Binder substitutions at the surface of an Acuticoccus RNA pyrophosphohydrolase

A tryptophan flanked by arginines and a phenylalanine in the nearby sequence marks one side of the site on the target, an RNA pyrophosphohydrolase from Acuticoccus. The starting design, a 79-residue minibinder, gathered two of its four helices around this residue and laid its second helix across a mixture of charged and nonpolar groups. All structures and outcomes were computed, not measured, so every change in binding is a model's prediction.

Target sequence: MDLLAASPRKGYRLCVGIALFASDGQIFMGKRASRGVVPSYSWQMPQGGIDPGEDPLDAARRELYEETSVRSIEPLGEVDGWLHYDLPKDVASWRGRFKGQAQRWFAFRFVGDDSEINVTEPPEGHSVEFSRWKWEALADVPGLVVPFKRDVYEYVADAFAPLAEPEVLRSAQRRAI

Starting binder sequence: DEEEEEFEEWAQNPRFMDALDSLIEDLPDDAYENRDGKGSRRAFRRQLEEAIRELARRFGITSPERREVLRRFVRAFFQ

A model of the two together, with the target as the first chain:
């Protein structure tokens, strides 16, 4: 299946996804705040819709801040294009307009202290998206997410794997030039 | 018409759609695969009505007329 496209396909919501790396190469995961039934798969990386006219990188910084209070970040990279996933087949697409999401994925290095991370008291009155958070090994992330996002998360984990190297190793690599 | 304009307003609101997507992600897996099953159908309908109430509360949809429009919008995703 062609997950990646240079332009978003018709009928998909335009969203961003954020891979936030700790200095040891682990990735930020949030547990969705849910009511009632406990879902089988509740962990995800931060993500959300792009506002009309908003640059995707700006949307990624905004969504990360709104969901986690994090702003001490440095850009590391991005997937070049839009990764698509469909909603489950039993969820009808409303007039062919909500087939799933087309996501731009951005990687950032977290350069703050873990005390900056706050998911339970979002800034500026935004809704709580996560009830808890953790650092997780990037390779293990696709097994934690809802099945219909799994192919996208596998793509992201593979594409961003070089960025999971500890900062010390990355710095040594640069000096060898 | 007015109902269609309301649908477009919600569909173009990223925060509304993020909330809807999150509610879809929280549904039990068997609710997607067996909506015609006896027990699953009742549980699915209950969760769907809860989702509609939460969206209405979160986005200030207070009039009975607008809540019915919201219900029709959300239910269109789960037929």
């Amino acid at each position: 299946m062609d997950l990646l496209a240079a332009s978003p396909r018709k009928g998909y919501r335009l969203c961003v996804g954020i891979a936030l790396f700790a200095s040891d190469g682990q990735i930020f995961m949030g547990k969705r705040a849910s009511r009632g039934v406990v879902p089988s798969y509740s962990w995800q990386m931060p993500q959300g819709g792009i506002d009309p006219g908003e640059d995707p990188l700006d949307a990624a910084r905004r969504e990360l801040y709104e969901e986690t209070s994090v702003r001490s970040i440095e850009p590391l990279g991005e997937v070049d294009g839009w990764l698509h996933y469909d909603l489950p087949k039993d969820v009808a697409s409303w007039r062919g307009r909500f087939k799933g999401q087309a996501q731009r994925w951005f990687a950032f290095r977290f350069v703050g202290d873990d005390s900056e991370i706050n998911v339970t008291e979002p800034p500026e009155g935004h809704s709580v998206e996560f009830s808890r958070w953790k650092w997780e090994a990037l390779a293990d992330v696709p097994g934690l997410v809802v099945p219909f996002k799994r192919d996208v998360y596998e793509y992201v984990a593979d594409a961003f794997a070089p960025l999971a190297e500890p900062e010390v190793l990355r710095s040594a690599q640069r000096r060898a030039i | 018409d007015e109902e269609e304009e309301e649908f477009e307003e919600w569909a173009q609101n990223p925060r509304f759609m993020d909330a809807l997507d999150s509610l879809i992600e929280d549904l039990p897996d068997d609710a997607y695969e067996n909506r015609d099953g006896k027990g699953s159908r009742r549980a699915f309908r209950r969760q769907l009505e809860e989702a509609i109430r939460e969206l209405a509360r979160r986005f200030g949809i207070t009039s009975p007329e607008r809540r019915e429009v919201l219900r029709r919008f959300v239910r269109a995703f789960f037929q």

Each step applied several substitutions to the incumbent, the best design up to that point. Substitutions always refer to the binder, and target residues are marked as such.

1. E4->Y/F7->N/F73->I gave a large predicted loss against the starting design. In helix 1, E4 had formed a salt bridge with target R95, while F7 and helix 4's F73 had packed against target W94. The variant could not be placed reliably, perhaps because it gave up a charge pair and two aromatic rings in one region.

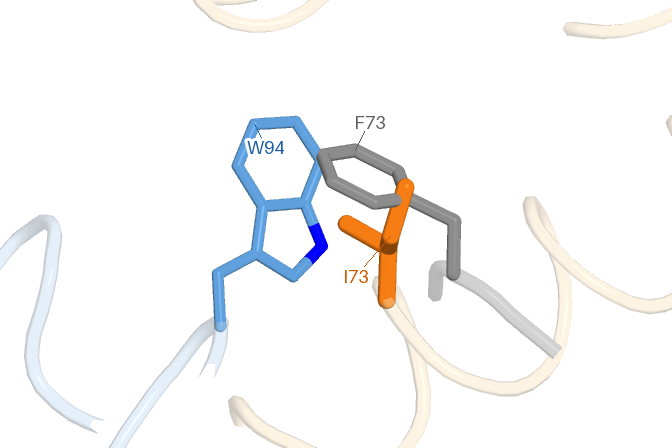
F73->I beside target W94, with the old side chain in gray, the new one in orange and the target in blue. Each close-up shows one of several predicted models, with close polar atoms joined by dashes; the description keeps to bonds found in a majority of the models.

2. A11->S/D18->S/E25->R/Q47->H underperformed badly in silico and yielded no dependable pose. In helix 2, D18 had paired with target R13, and E25 with target R32 and K149. Serine removed one negative charge and arginine reversed the other, a likely mismatch with these basic partners. A11 and Q47 had rested on target F98 and V37, respectively.

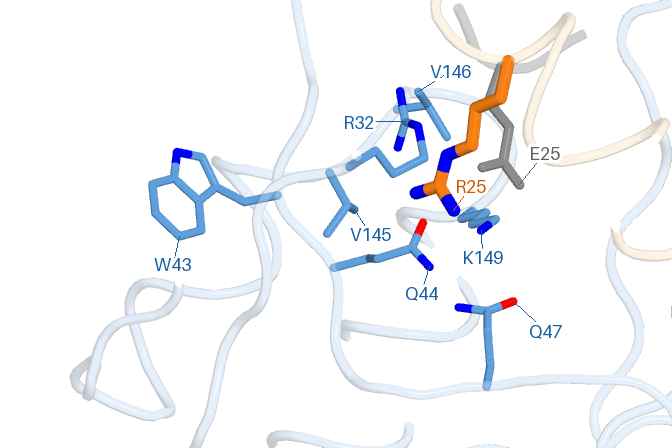
E25->R laid onto the earlier pose, near target R32, Q44 and K149.

3. The predicted effect of M17->W/E50->Q/R58->T was strongly negative, and the binding mode became uncertain. M17 had lain against target R13 and F98, where a rigid indole may not fit. In helix 3, threonine could not reproduce the salt bridge from R58 to target E129, while E50 had only grazed the target.

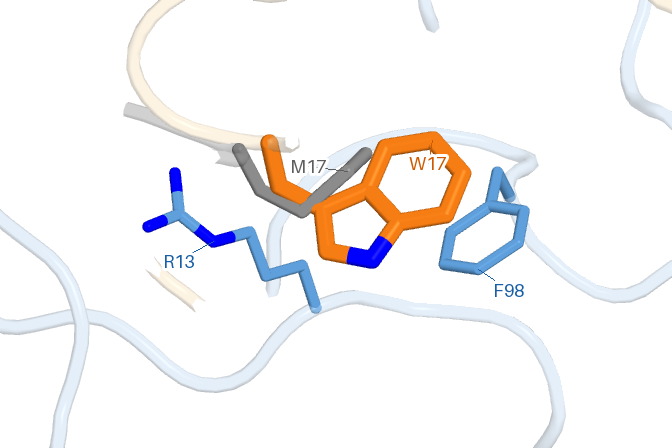
M17->W with target R13 and F98.

4. E4->V/F7->I/D18->S/A76->Y also produced a large predicted loss, with no trustworthy complex. It removed the charges facing target R95 and R13 and reshaped two side chains touching target W94. D18 had also hydrogen-bonded to the backbone of target G49, which the shorter serine might not reach.

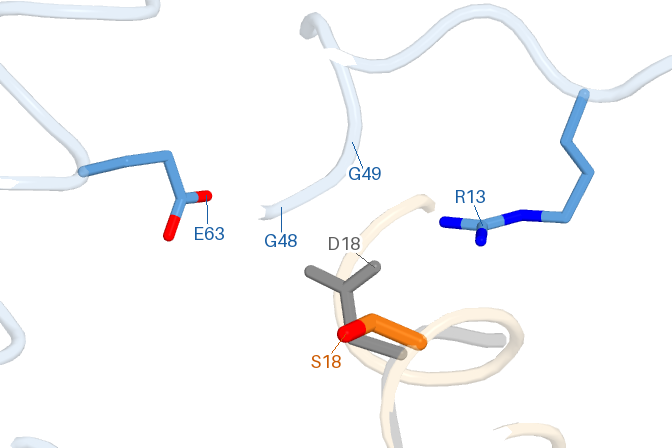
D18->S laid onto the earlier pose, with target R13, G48, G49 and E63.

5. D29->M/A76->E/F77->Y performed about level with the incumbent in silico and was not kept. M29 packed against target Y41 and P147, and E76 added a salt bridge to target R95. Y77 still touched target F98 and reached target V91, but lacked F77's packing on target W94 and its backbone hydrogen bond with target A92. These changes may have cancelled out.

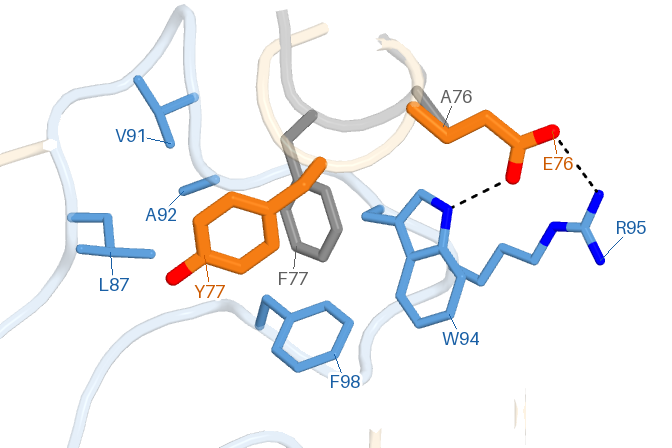
F77->Y and A76->E among target V91, A92, W94, R95 and F98.

6. P14->T/E25->D/A76->E outperformed the starting design in silico and became the incumbent. At the start of helix 2, T14 kept proline's packing on target G49 and added hydrogen bonds to target D51 and, through its backbone, target R13. D25 retained the salt bridge to target K149, though not the one to target R32. E76 paired with target R95 and hydrogen-bonded to target W94. The added polar contacts plausibly helped, but no single substitution could be credited.

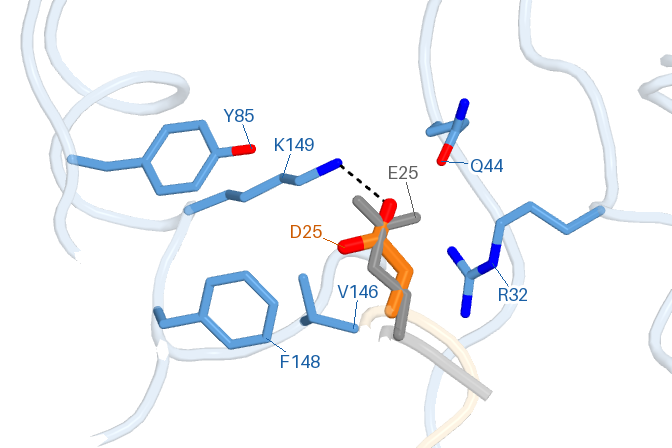
E25->D with target R32, F148 and K149.

7. D18->L/E54->D/R58->Q fell far below the new incumbent in silico, leaving no reliable pose. Leucine resembles aspartate in shape but can neither pair with target R13 nor accept a hydrogen bond from the target backbone. The other substitutions shortened helix 3 side chains that had reached target R35 and S127.

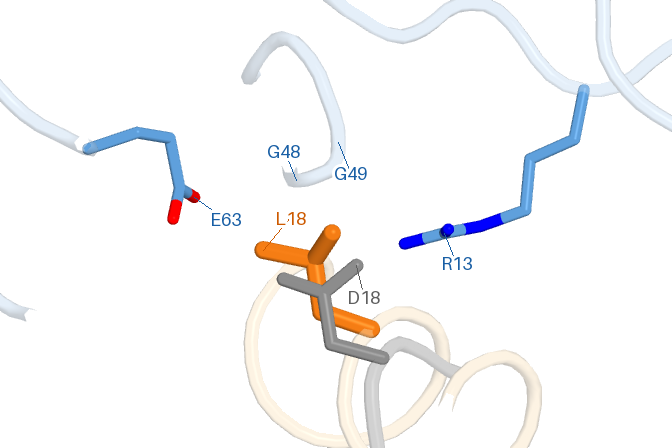
D18->L laid onto the earlier pose, facing target R13, G48, G49 and E63.

8. A large predicted loss followed E8->D/L27->N/R35->F/G37->A. D8 preserved the salt bridge to target R97, N27 only brushed the target, and binder positions 35 and 37 made no stable contact before or after. The pose nevertheless shifted, separating A11 from target W94 and Y32 from target F148. The local contacts did not explain this, although a disturbed binder fold was possible.

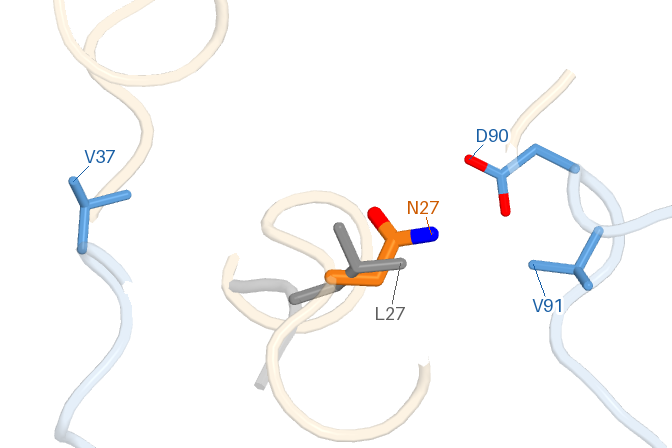
L27->N near target V37, D90 and V91.

9. For T14->D/S22->N/E76->Y, the predicted effect was sharply negative, and no convincing complex emerged. Aspartate put a negative charge where threonine had hydrogen-bonded to target D51, probably causing repulsion. Tyrosine removed the charge with which E76 had engaged target R95. S22 had made only glancing contacts.

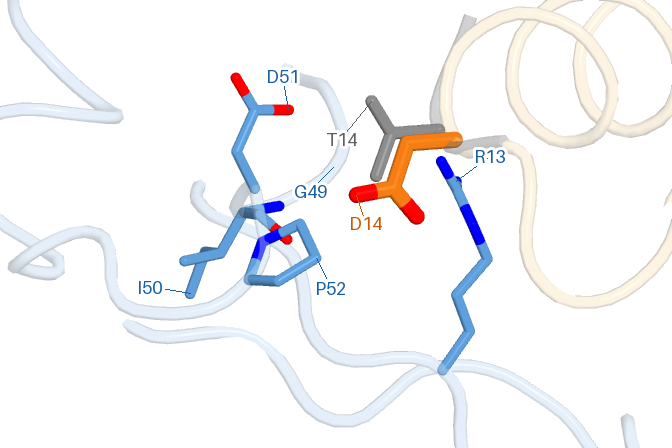
T14->D beside target R13, G49 and D51.

10. A31->L/Y32->L/F77->Y underperformed the incumbent in silico. L32 kept the contact with target F148 but lost target P88, and L31 found no steady partner. Y77 retained target F98 but neither the packing on target W94 nor the backbone bond with target A92. The added hydrophobic bulk at position 31 thus appeared to offer nothing in return.

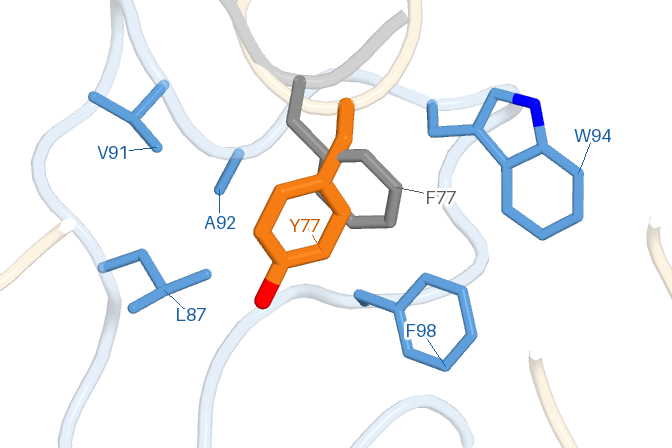
F77->Y with target V91, A92, W94 and F98.

11. Q12->A/A43->L/F77->Y likewise gave a predicted loss. Binder positions 12 and 43 had little or no contact with the target. Y77 lay against target S93 and F98, again giving up target W94 and A92, and D26 lost its hydrogen bond to target S34. Tyrosine seemed to sit less well than phenylalanine in this pose, although it was never tested alone.

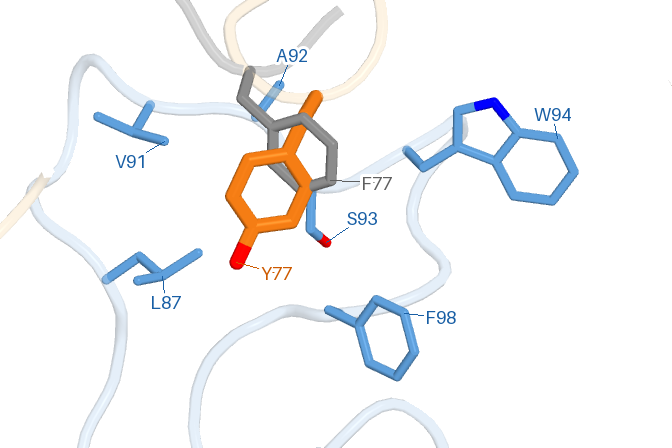
F77->Y near target A92, S93, W94 and F98.

12. R15->K/D18->E/L23->F underperformed by a wide margin in silico. K15 still paired with target E66 and exchanged target D51 for target E63, while F23 made no lasting contact. E18 kept the hydrogen bond to target G49 but lost the salt bridge to target R13, and lay near target E129 as well as E63. One extra methylene apparently carried the carboxylate away from its partner and toward like charges.

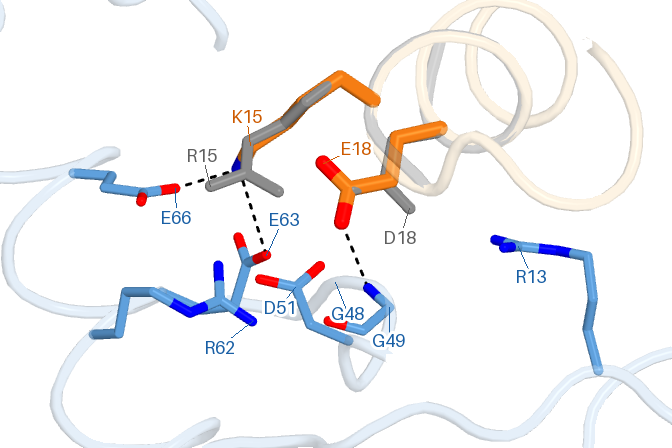
D18->E and R15->K among target R13, G49, D51, E63 and E66.

13. The predicted effect of A11->V/P28->G/F73->S was negative. V11 touched target F98 but no longer target W94, G28 scarcely met the target, and S73 stayed against target W94. D26 and L27 gained packing on target V37, but the bonds from D26 to target S34 and from E54 to target R35 disappeared. The net loss had no obvious single source.

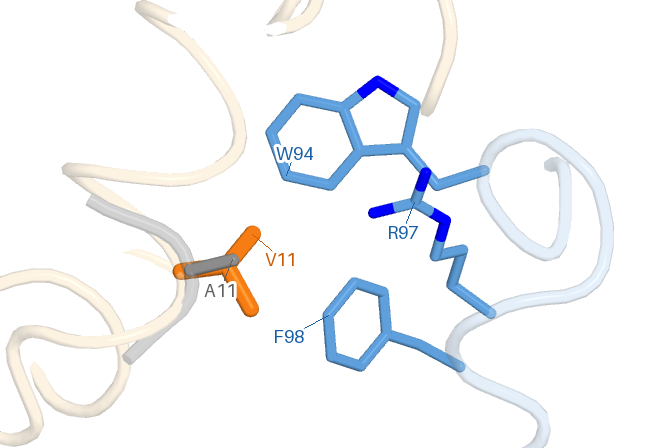
A11->V with target W94, R97 and F98.

14. L23->F/S40->Y/F77->R brought a large predicted loss. R77 still touched target W94 but lost target F98 and the backbone bond with target A92, suggesting that a charged chain was a poor replacement for the ring. Y40 gave up serine's hydrogen bond to target D90, and F23 again found no partner. E4 and F7 in helix 1 also lost their hold on the target.

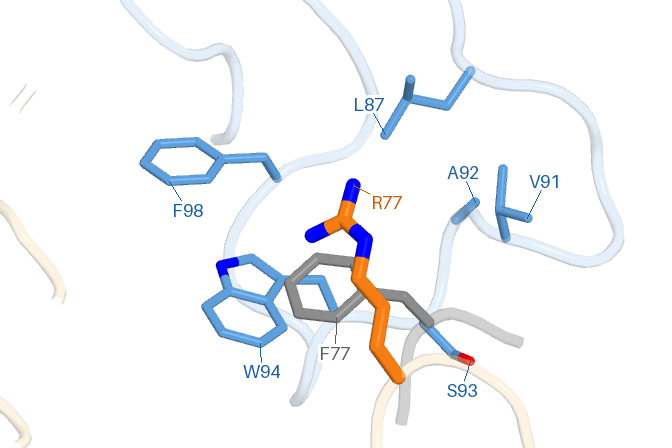
F77->R beside target A92, W94 and F98.

15. With D18->H/D29->E/E33->D/F73->Y, the design underperformed severely in silico and had no credible pose. Histidine put a bulky ring without negative charge against target R13, G48 and G49. The other changes were chemically milder, although D29 had packed against target Y41 and P147, and F73 against target W94.

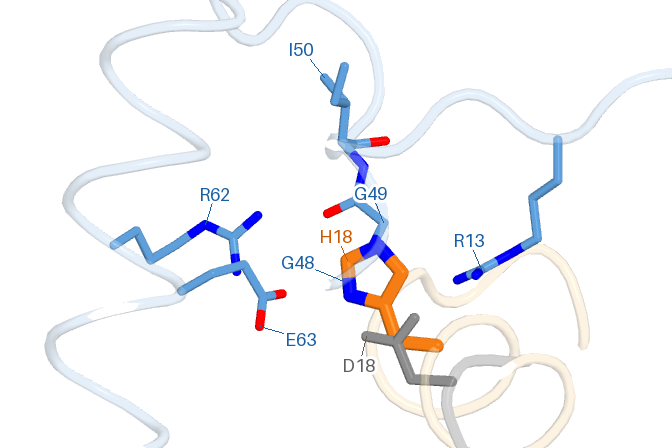
D18->H laid onto the earlier pose, with target R13, G48, G49 and E63.

16. D18->E/R35->E/F73->E resulted in a large predicted loss, and the complex could not be modelled with confidence. The longer acid at position 18 may again have missed target R13. E73 replaced an aromatic neighbour of target W94 with a charge, while binder R35 had held no steady contact.

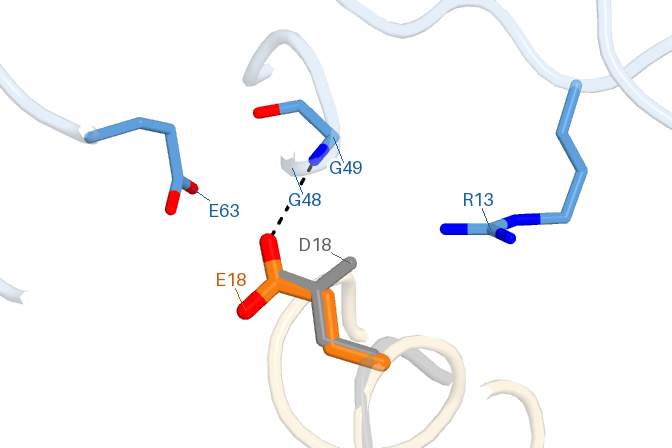
D18->E with target R13, G48, G49 and E63.

17. P28->I/D29->M/Y32->L/F77->Y delivered a predicted gain and replaced the incumbent. Whereas proline had only grazed target V37, I28 packed against target P88, V91, A92 and F148. M29 added target V146 to its contacts with target Y41 and P147, and L32 moved onto target V91. The pose shifted: Y77 settled against target L87 and G96 with a backbone bond to target S93, D25 paired with target R32, and F7 left target W94. The other three substitutions had appeared earlier without a gain, which pointed to I28, though its effect could have depended on them.

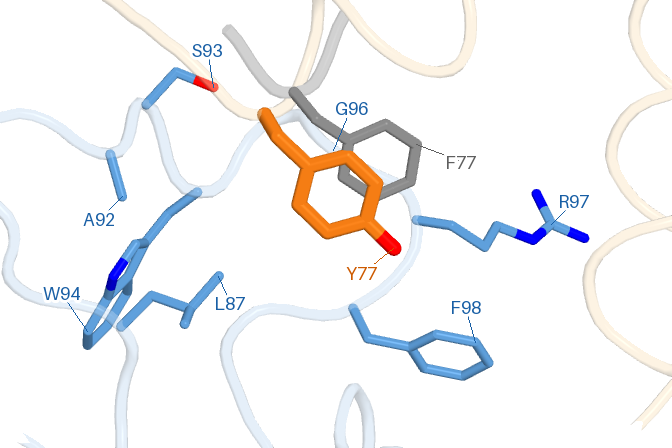
F77->Y among target L87, S93, W94 and G96.

18. D25->P/I28->L/L32->M had a strongly negative predicted effect. P25 still packed against target R32 and F148 but forfeited the salt bridges to target R32 and K149, and proline may also have strained helix 2. L28 lost target A92, and M32 no longer held target V91. Both charge pairing and nonpolar fit appeared to suffer.

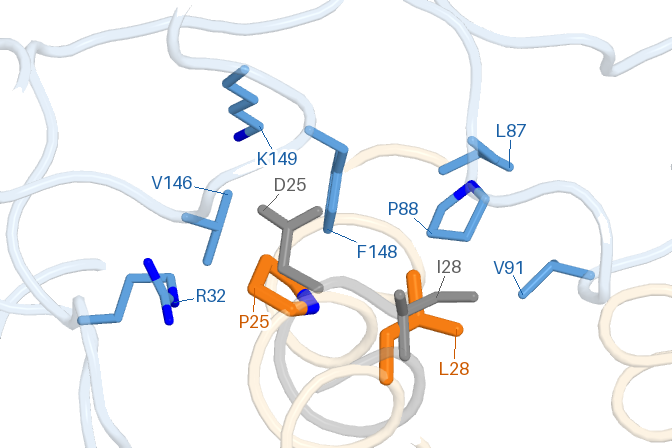
I28->L and D25->P with target R32, P88, V91, F148 and K149.

The best design was that of step 17, which carried P14->T/E25->D/A76->E from step 6 together with P28->I/D29->M/Y32->L/F77->Y. It far outperformed the starting design in silico, and its interface was predicted with confidence.

Final binder sequence: DEEEEEFEEWAQNTRFMDALDSLIDDLIMDALENRDGKGSRRAFRRQLEEAIRELARRFGITSPERREVLRRFVREYFQ

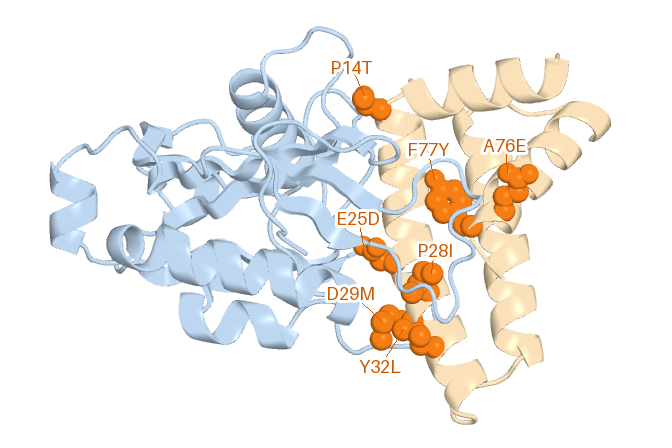
The final complex, with the target in pale blue, the binder in pale orange and the side chains that differ from the start as orange spheres.

The predictions favored a binder whose second helix carried most of the interface, beginning with acids that faced the target's basic residues. D18 and D21 paired with target R13, D25 with target R32 and K149, and D26 with target R32. Every variant that replaced D18, even with glutamate, suffered a large predicted loss, though always alongside other substitutions. Nearby, the favored residues were a neutral hydrogen-bonding T14 beside target D51, a basic R15 facing target E66 and a flexible M17 against target R13 and F98.

Further along the helix, the predictions favored the aliphatic I28, M29 and L32 over the nonpolar surface formed by target Y41, P88, V91, V146, P147 and F148. An aromatic residue suited position 77, with tyrosine appearing in a gain only alongside that aliphatic group. Target W94, prominent at the start, was no longer among the final contacts. The predictions argued against replacing D18, placing an acid at position 14, putting arginine or proline at position 25, and introducing a charge at position 73 or 77.